Interviewer: The target is the transcriptional regulator MraZ from Actinomycetota.

Target sequence: MSFTGEFRHSIDAKGRLIVPSRLRDELEDDRIVLAMWPDGCVAMWSGAGWRDLEQRLLQQGRSDRPSRQVVRAIAASAHQDQVDRQGRINVPQGLRDHAGIGREVVVVGALDHGEIWSPEKWEQEQSAVSEGRLDELVQGLDF

Starting binder: MNLRGLTPEERRLRALFALRAMRWVDRFAEAGSPGMARFFFEEARRRFPDLFDVYMRRRAAAR

Predicted structure:
């Protein structure tokens, strides 16, 4: 699965969010797993993607107590849902609180998963990471 | 990953996520979580092998 792009959407009064059609087209059974992710976003995984992630976390993220605590927090936050007929999923309040999101969100394709951000945090994240270093990295790929 | 056919925006987002992954490696290592640092290091290598190679070459040259 390769999901890219940036999409601006709103969470409705019942806490539901439209799943971008590009991501929906990559789902095998309309199942999505939402979980906490670093820097205050919500990761959005296919069912198969989540199972692969769990295996990798169990293999590599458990060497020390602080890392095991992070793995436990991610796993405990996981929320499975199915995309409904209108293409929406529920984003639980706990995950919305983690990400600091209200009504407006940015959904970003991060290749093997999606991410749900507050618009303010997404702008901050791009600024914090991108300046100068992004240009150098892209140029090194011989574009 | 094959970058021929990506739009400039898609290339930018890939580079952004690669840089973020390496930032997470450093931050988890500094926080005493070497397991998570290793996890994100291997994720970057797996997901962005071309960008990872460029990043590692530049990091080695800076030493």
């Amino acid at each position: 699965m390769s999901f890219t792009g940036e999409f601006r959407h709103s969470i409705d009064a019942k806490g539901r969010l439209i799943v971008p059609s590009r991501l929906r087209d990559e789902l095998e059974d309309d199942r999505i797993v939402l979980a906490m992710w670093p820097d205050g976003c919500v990761a959005m995984w296919s069912g198969a993607g989540w199972r692969d992630l769990e295996q990798r976390l169990l293999q590599q993220g458990r060497s020390d107590r602080p890392s095991r605590q992070v793995v436990r927090a991610i796993a405990a936050s996981a929320h499975q849902d199915q995309v409904d007929r209108q293409g929406r999923i529920n984003v639980p309040q706990g995950l919305r609180d983690h990400a600091g999101i209200g009504r407006e969100v940015v959904v970003v394709g991060a290749l093997d998963h999606g991410e749900i951000w507050s618009p303010e945090k997404w702008e901050q994240e791009q600024s914090a990471v991108s300046e100068g270093r992004l240009d150098e990295l892209v140029q090194g790929l011989d574009f | 990953m094959n970058l021929r056919g990506l739009t400039p925006e898609e290339r930018r987002l890939r580079a952004l996520f690669a840089l973020r992954a390496m930032r997470w490696v450093d931050r988890f290592a500094e926080a005493g979580s070497p397991g998570m640092a290793r996890f994100f290091f291997e994720e970057a290598r797996r997901r962005f092998p071309d960008l990872f190679d460029v990043y590692m070459r530049r990091r080695a040259a800076a030493r």

Designer: All structures and outcomes here are computed predictions, with no experimental measurement behind them.

Interviewer: What do the binder swaps L3N, E9R, R23Y and R27Y do?

Designer: Together they are predicted to be neutral, so the starting design stays. In helix 1, Arg23 and Arg27 give up salt bridges to the target's Asp39, and Arg23 also to Glu125. The binder's Arg20 picks up both partners, which may compensate.

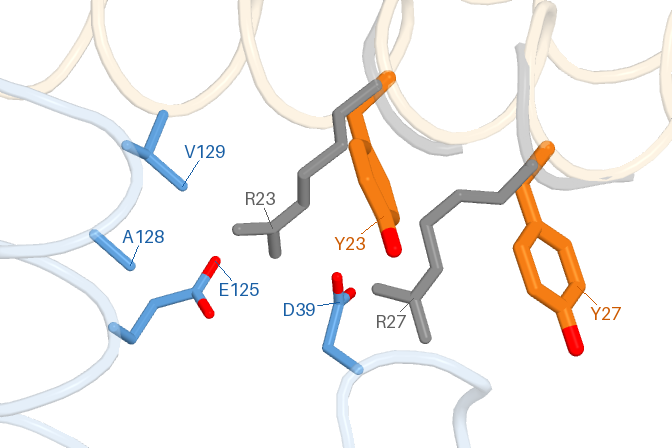
R23Y and R27Y near target Asp39 and Glu125, with old side chains gray, new ones orange and target residues blue. In every panel, a dashed line is a polar contact in that particular model; the description keeps to bonds found in a majority of the models.

Interviewer: What about L13M, L16H, M36F and F39Y?

Designer: Predicted binding is weaker. In helix 2, Phe36 and Tyr39 reach additional target residues, so more contact alone isn't enough. In helix 1, Met13 loses the target's Gly5 and Val108, while His16 puts a polar ring against its Trp122 and Val129, possibly a poor match.

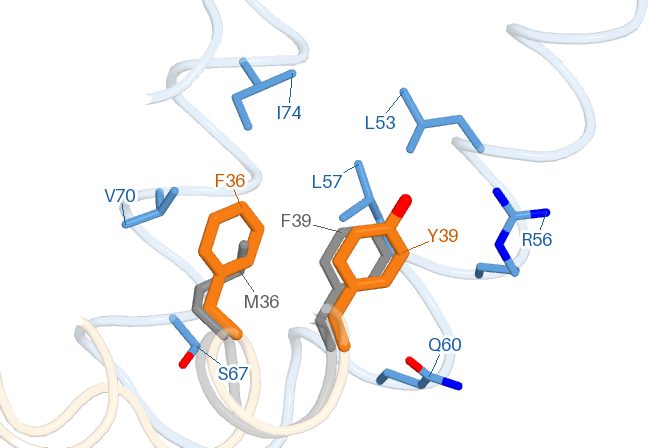
M36F and F39Y beside target Leu53, Leu57 and Val70.

Interviewer: And R20Y, F28P, F40L and L51Y?

Designer: This mutant is expected to be a much weaker binder, with no reliable placement on the target. Tyrosine cannot reproduce Arg20's salt bridge to the target's Glu115, and proline may distort helix 1, but neither explanation is isolated.

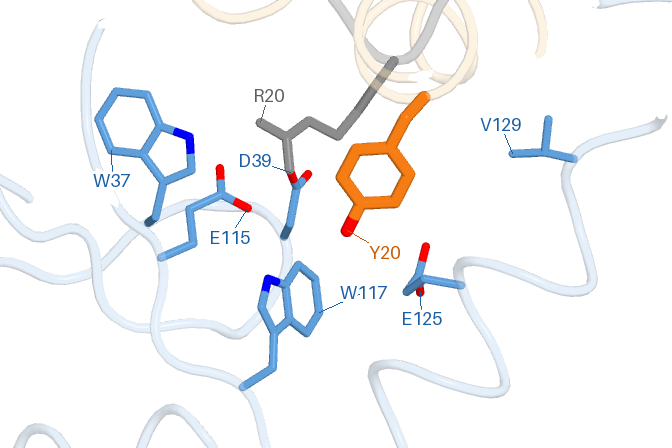
R20Y near target Asp39, Glu115 and Glu125.

Interviewer: How do L16F, F17Q, S33A and L51F fare?

Designer: They are predicted to strengthen binding, and all carry forward into the best design so far. Phe16 keeps leucine's target partners, Trp122, Gln126 and Val129, with a broader face, while Gln17 retains only Ala110. Loop residue Ala33 settles against the target's Pro66 and Ser67, and Phe51 in helix 3 adds Val138. Fuller nonpolar packing may explain the gain.

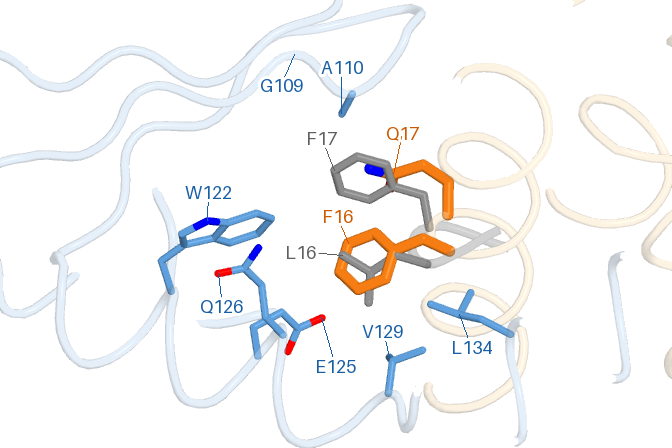
L16F and F17Q with target Ala110, Trp122, Gln126 and Val129.

Interviewer: From there, what happens with F28H, F39L, F40S and R58I?

Designer: They are predicted to be deleterious. The binder's Phe39 spans the target's Trp37, Leu53, Arg56, Leu57 and Gln60, whereas leucine reaches just Pro38 and Leu57. Ser40 only grazes Pro38, and His28 loses Val70. Removing these phenylalanines probably leaves a nonpolar surface poorly covered.

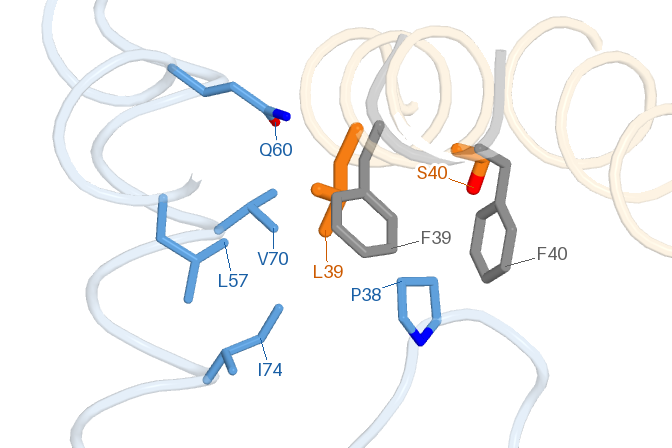
F39L and F40S near target Pro38 and Leu57, with the old binder laid onto the new pose.

Interviewer: Suppose the swaps are R12K, R14M, F16Y and F39P.

Designer: Predicted binding is far weaker, and the complex is too uncertain to read contacts from. Proline removes Phe39's ring and lacks the backbone hydrogen that helix 2 needs there. That is a plausible cause, though the other swaps could contribute.

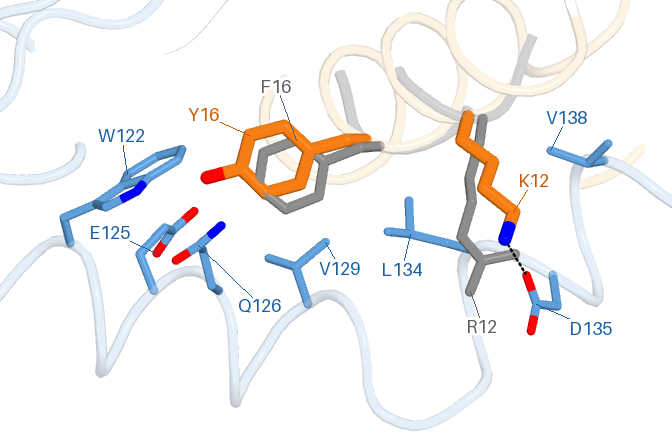
F16Y and R12K near target Trp122, Leu134 and Asp135.

Interviewer: What about R12L, R20K, F39K and D50V?

Designer: These are predicted to weaken binding sharply, leaving no dependable pose. Leucine cannot keep Arg12's salt bridge to the target's Asp135, and Lys39 brings charge to a largely nonpolar site. Lysine may also be unable to span Arg20's acidic target partners, Asp39, Glu115 and Glu125.

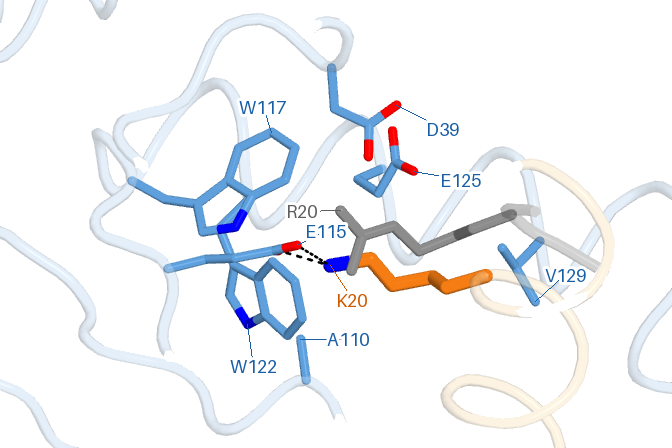
R20K near target Asp39, Glu115 and Glu125.

Interviewer: How does a mutant with L19V, M36L, R38E and V54F compare?

Designer: It is expected to be a weaker binder. Val19 loses the target's Arg133 and Leu137, Leu36 loses Leu57, and Glu38 loses Gln60. Even the larger Phe54 keeps only Leu137. Shape seems to matter here as much as hydrophobicity.

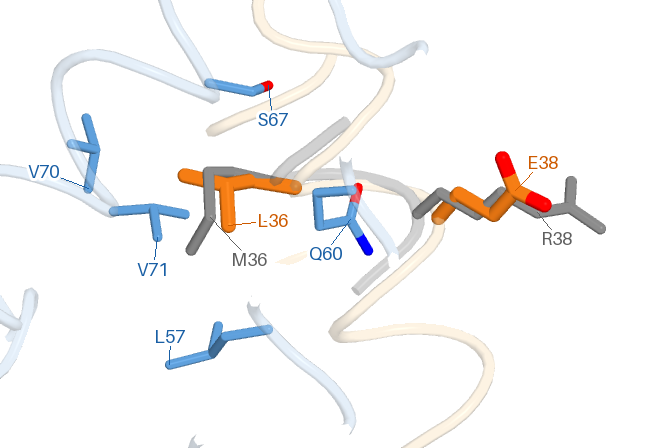
M36L and R38E near target Leu57, Gln60 and Val70.

Interviewer: And Q17I, G35N, F39V and F51L?

Designer: Predicted binding is much weaker, without a trustworthy pose. Near the start of helix 2, Gly35 makes backbone hydrogen bonds with the target's Ser63, Asp64 and Ser67, an approach that a side chain might obstruct. Valine also offers far less surface than Phe39.

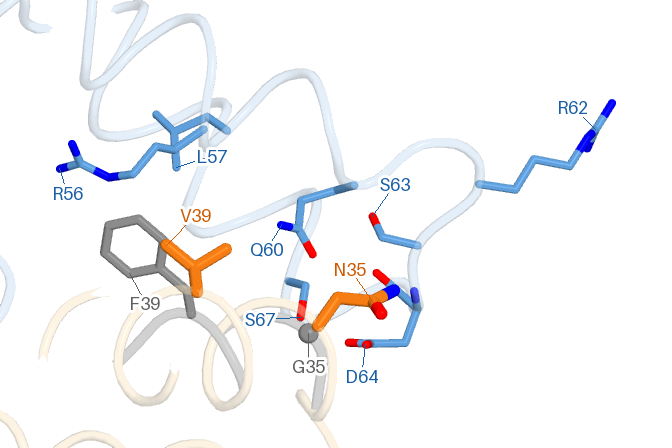
G35N and F39V near target Leu57, Ser63, Asp64 and Ser67.

Interviewer: What follows from R11M, R23F, R47Y and R58K?

Designer: Predicted binding is about the same, so nothing carries forward. In helix 2, Tyr47 replaces a salt bridge to the target's Asp112 with a hydrogen bond and rests against Leu111, perhaps an even trade. Phe23 and Lys58 lose the target's Glu125 and Glu136 respectively, with no evident net cost.

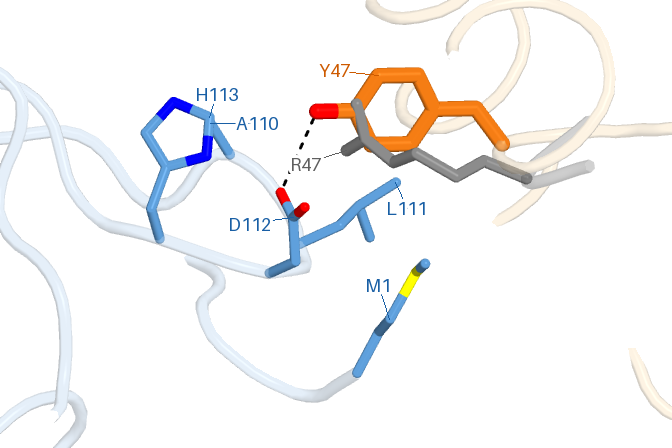
R47Y beside target Ala110, Leu111 and Asp112.

Interviewer: What about L19Q, R20K, F28I and A33F?

Designer: The set is predicted to be strongly deleterious, and the binder shifts. Gln19 loses the target's Leu134 and Leu137, and of Arg20's salt bridges, Lys20 keeps only the one to Glu115. Phe33 no longer contacts the target's Pro66 or Ser67, perhaps because its ring doesn't fit.

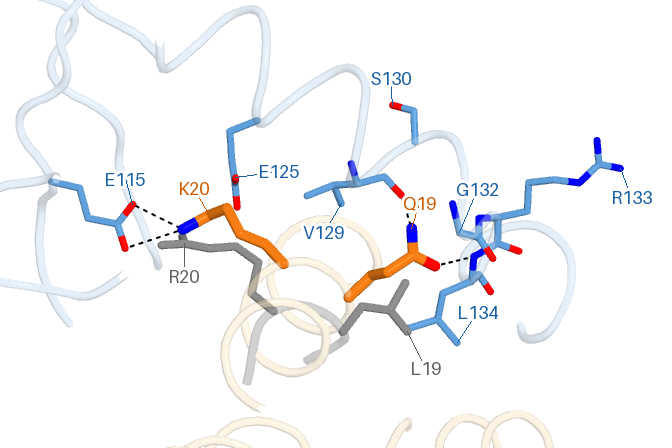
L19Q and R20K with target Glu115, Glu125, Val129 and Leu134.

Interviewer: How about L13V, F16A, F28L and Y55N?

Designer: They are predicted to weaken binding greatly. Ala16 keeps the target's Val129 but cannot reach Trp122 or Gln126. Val13 loses the target's Thr4, and Leu28 only brushes Val70. These smaller side chains probably leave gaps along helix 1.

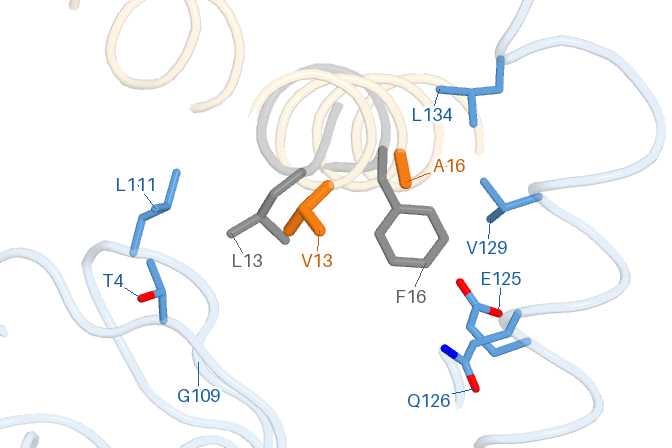
F16A and L13V near target Thr4, Gln126 and Val129.

Interviewer: And W24Q, R47L, F51H and R58Q?

Designer: The combination is predicted to be neutral and isn't kept. Gln24 loses the hydrogen bond to the target's Asp39, Leu47 loses the salt bridge to Asp112, and His51 retains only Leu141. The binder's Phe48 now reaches the target's Leu137, but the contacts don't fully explain this tolerance.

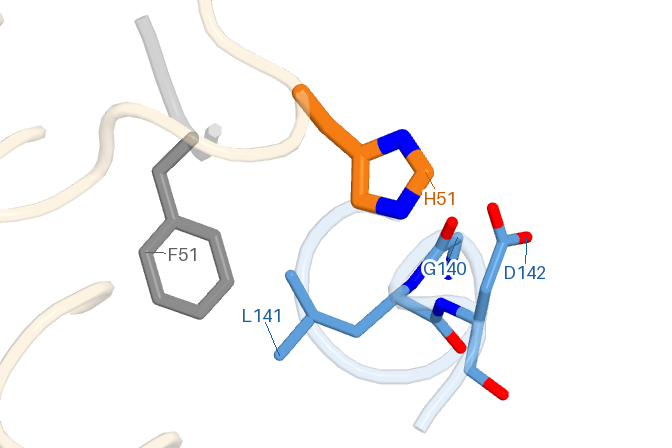
F51H near target Gly140 and Leu141, with the old binder laid onto the new pose.

Interviewer: What do R12F, R20H, R47V and R57K do?

Designer: Predicted binding is weaker. His20 hydrogen-bonds to the target's Asp39 and Glu125 but misses Glu115, and a short, mostly uncharged ring probably suits that acidic cluster less than arginine does. Phe12 and Val47 also give up salt bridges, to the target's Asp135 and Asp112.

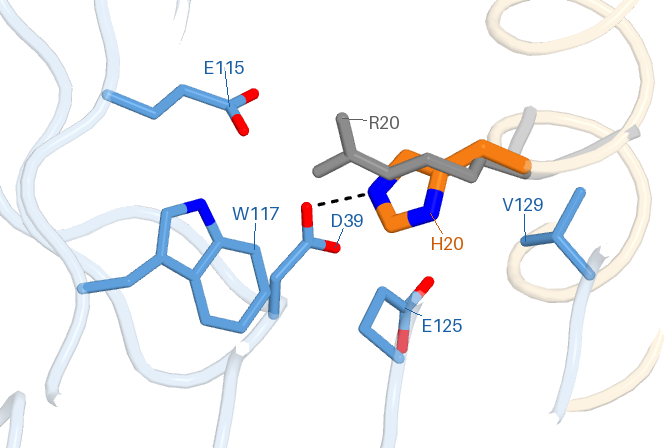
R20H with target Asp39, Glu115 and Glu125.

Interviewer: Take R23Y, A33Y, E43Q and F51L.

Designer: That mutant is expected to be a weaker binder. Tyr33 reaches the target's Val70 but loses the backbone hydrogen bond to Ser67. Gln43 reduces a salt bridge with the target's Arg56 to a hydrogen bond, and Leu51 lets go of Leu137 and Val138. R23Y appeared in a neutral mutant, so it seems a less likely cause.

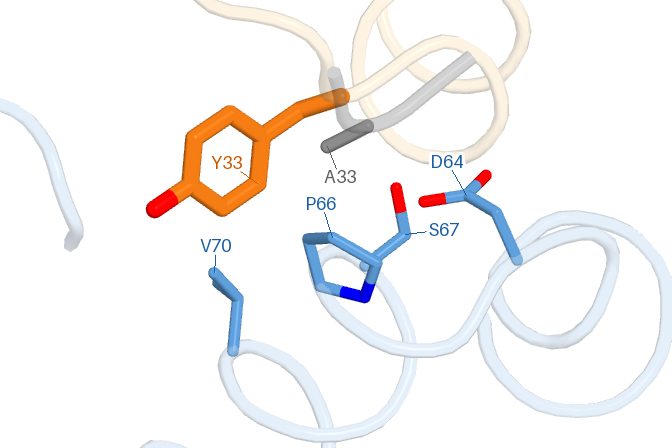
A33Y beside target Pro66, Ser67 and Val70.

Interviewer: What about A18L, W24Q, V25T and R58L?

Designer: They are predicted to be beneficial, and this becomes the best design so far. In helix 3, Leu58 trades a hydrogen bond to the target's Glu136 backbone for nonpolar contact with Leu137, which Leu18 also grazes. Gln24 makes only faint contact, and Thr25 nothing lasting. Covering Leu137 may help, but Ile58 did that in a mutant predicted to be weaker, and no swap can take sole credit.

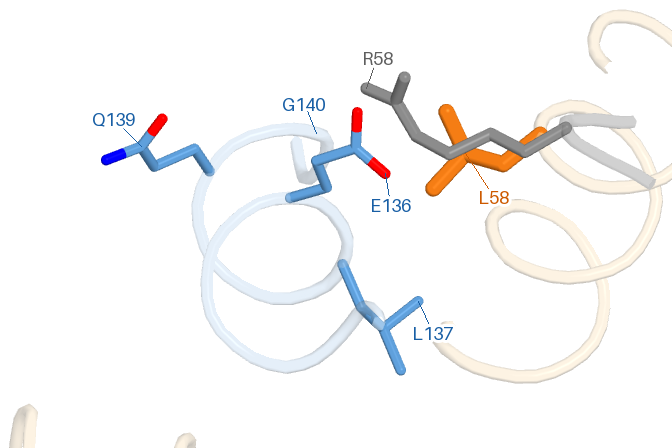
R58L beside target Glu136 and Leu137.

Interviewer: From that design, how do L3Y, A33G, R47E and F48M fare?

Designer: They are predicted to weaken binding. Glu47 faces the target's Asp112 with the same charge. Since uncharged residues there appeared in neutral mutants, repulsion may matter more than the lost salt bridge. Gly33 also loosens contact with the target's Pro66 and Ser67.

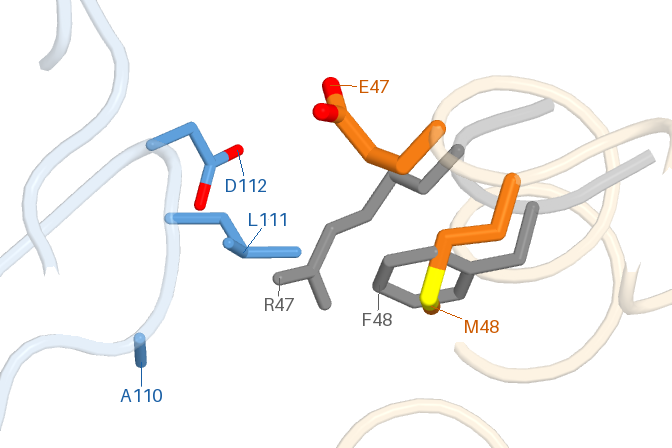
R47E and F48M beside target Leu111 and Asp112.

Interviewer: And L19N, E43R, R46M and F48H?

Designer: Predicted binding is weaker. Asn19 hydrogen-bonds to the target's Val129 backbone but loses Arg133 and Leu137, probably a poor exchange on a nonpolar patch. Arg43 switches its salt bridge from the target's Arg56 to Asp112, Met46 loses Arg56, and His48 hardly meets Leu111.

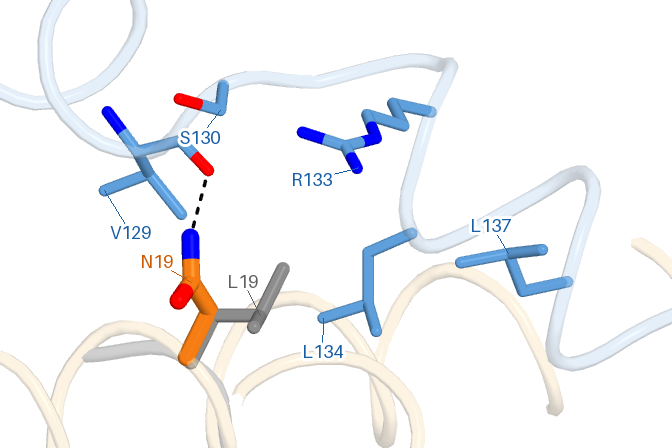
L19N with target Val129, Leu134 and Leu137.

Interviewer: What happens with R4M, F28L, F39L and R59H?

Designer: The mutant is expected to be a far weaker binder. Leu39 loses the target's Trp37 and Leu53, while Leu28 loses Pro38 and only skims Val70. Positions 4 and 59 make little contact either way, which points toward the missing rings.

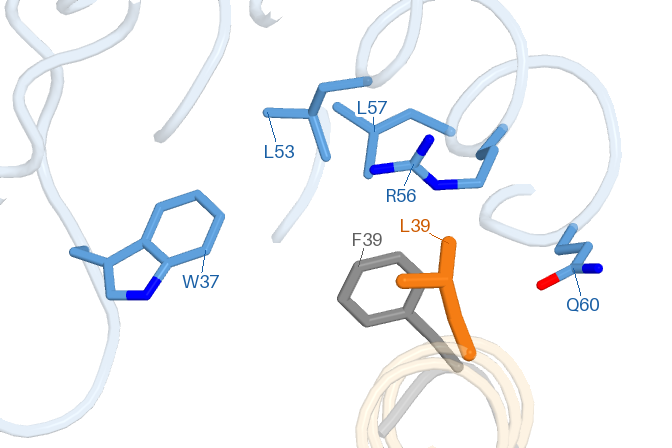
F39L with target Trp37, Leu53, Arg56, Leu57 and Gln60.

Interviewer: Which design is best overall?

Designer: The one carrying L16F, F17Q, S33A and L51F together with A18L, W24Q, V25T and R58L. Its modelled interface is confident, and its predicted binding is stronger than the starting design's.

Final sequence: MNLRGLTPEERRLRAFQLLRAMRQTDRFAEAGAPGMARFFFEEARRRFPDFFDVYMRLRAAAR

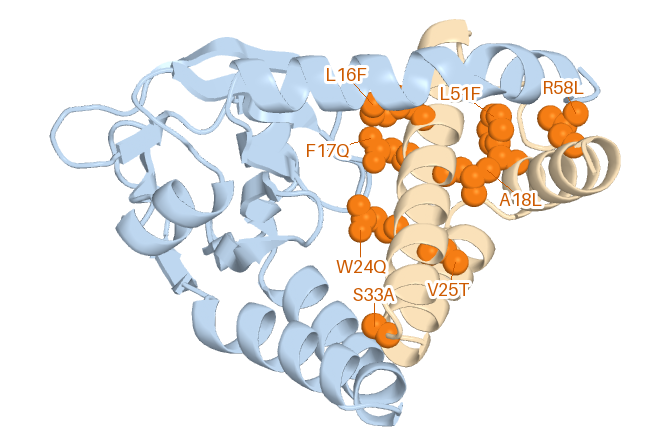
The final complex, with the target pale blue, the binder pale orange and side chains that differ from the start as orange spheres.

Interviewer: What does this target want from a binder?

Designer: The swaps came in groups, so each preference is an inference. The predictions favor well-fitted nonpolar side chains: binder Phe16 against the target's Trp122 and Val129, Leu19 against Leu134 and Leu137, Phe28 and Phe40 by Pro38, and Met36 and Phe39 against Leu57. Every mutant that replaces Phe28 or Phe39 is predicted to bind more weakly. On helix 3, Phe51, Val54 and Leu58 cover the target's Leu137, though positions 51 and 58 tolerate some variation.

They also favor the binder's Arg20 amid the target's Asp39, Glu115 and Glu125, and the compact Ala33 and Gly35 where the backbone approaches the target's Ser67. The salt bridges from binder positions 23, 27 and 47 look dispensable. The predictions disfavor smaller or polar residues at binder positions 16, 19, 28 and 39, bulky rings at 33, proline within the helices, and a negative charge facing the target's Asp112.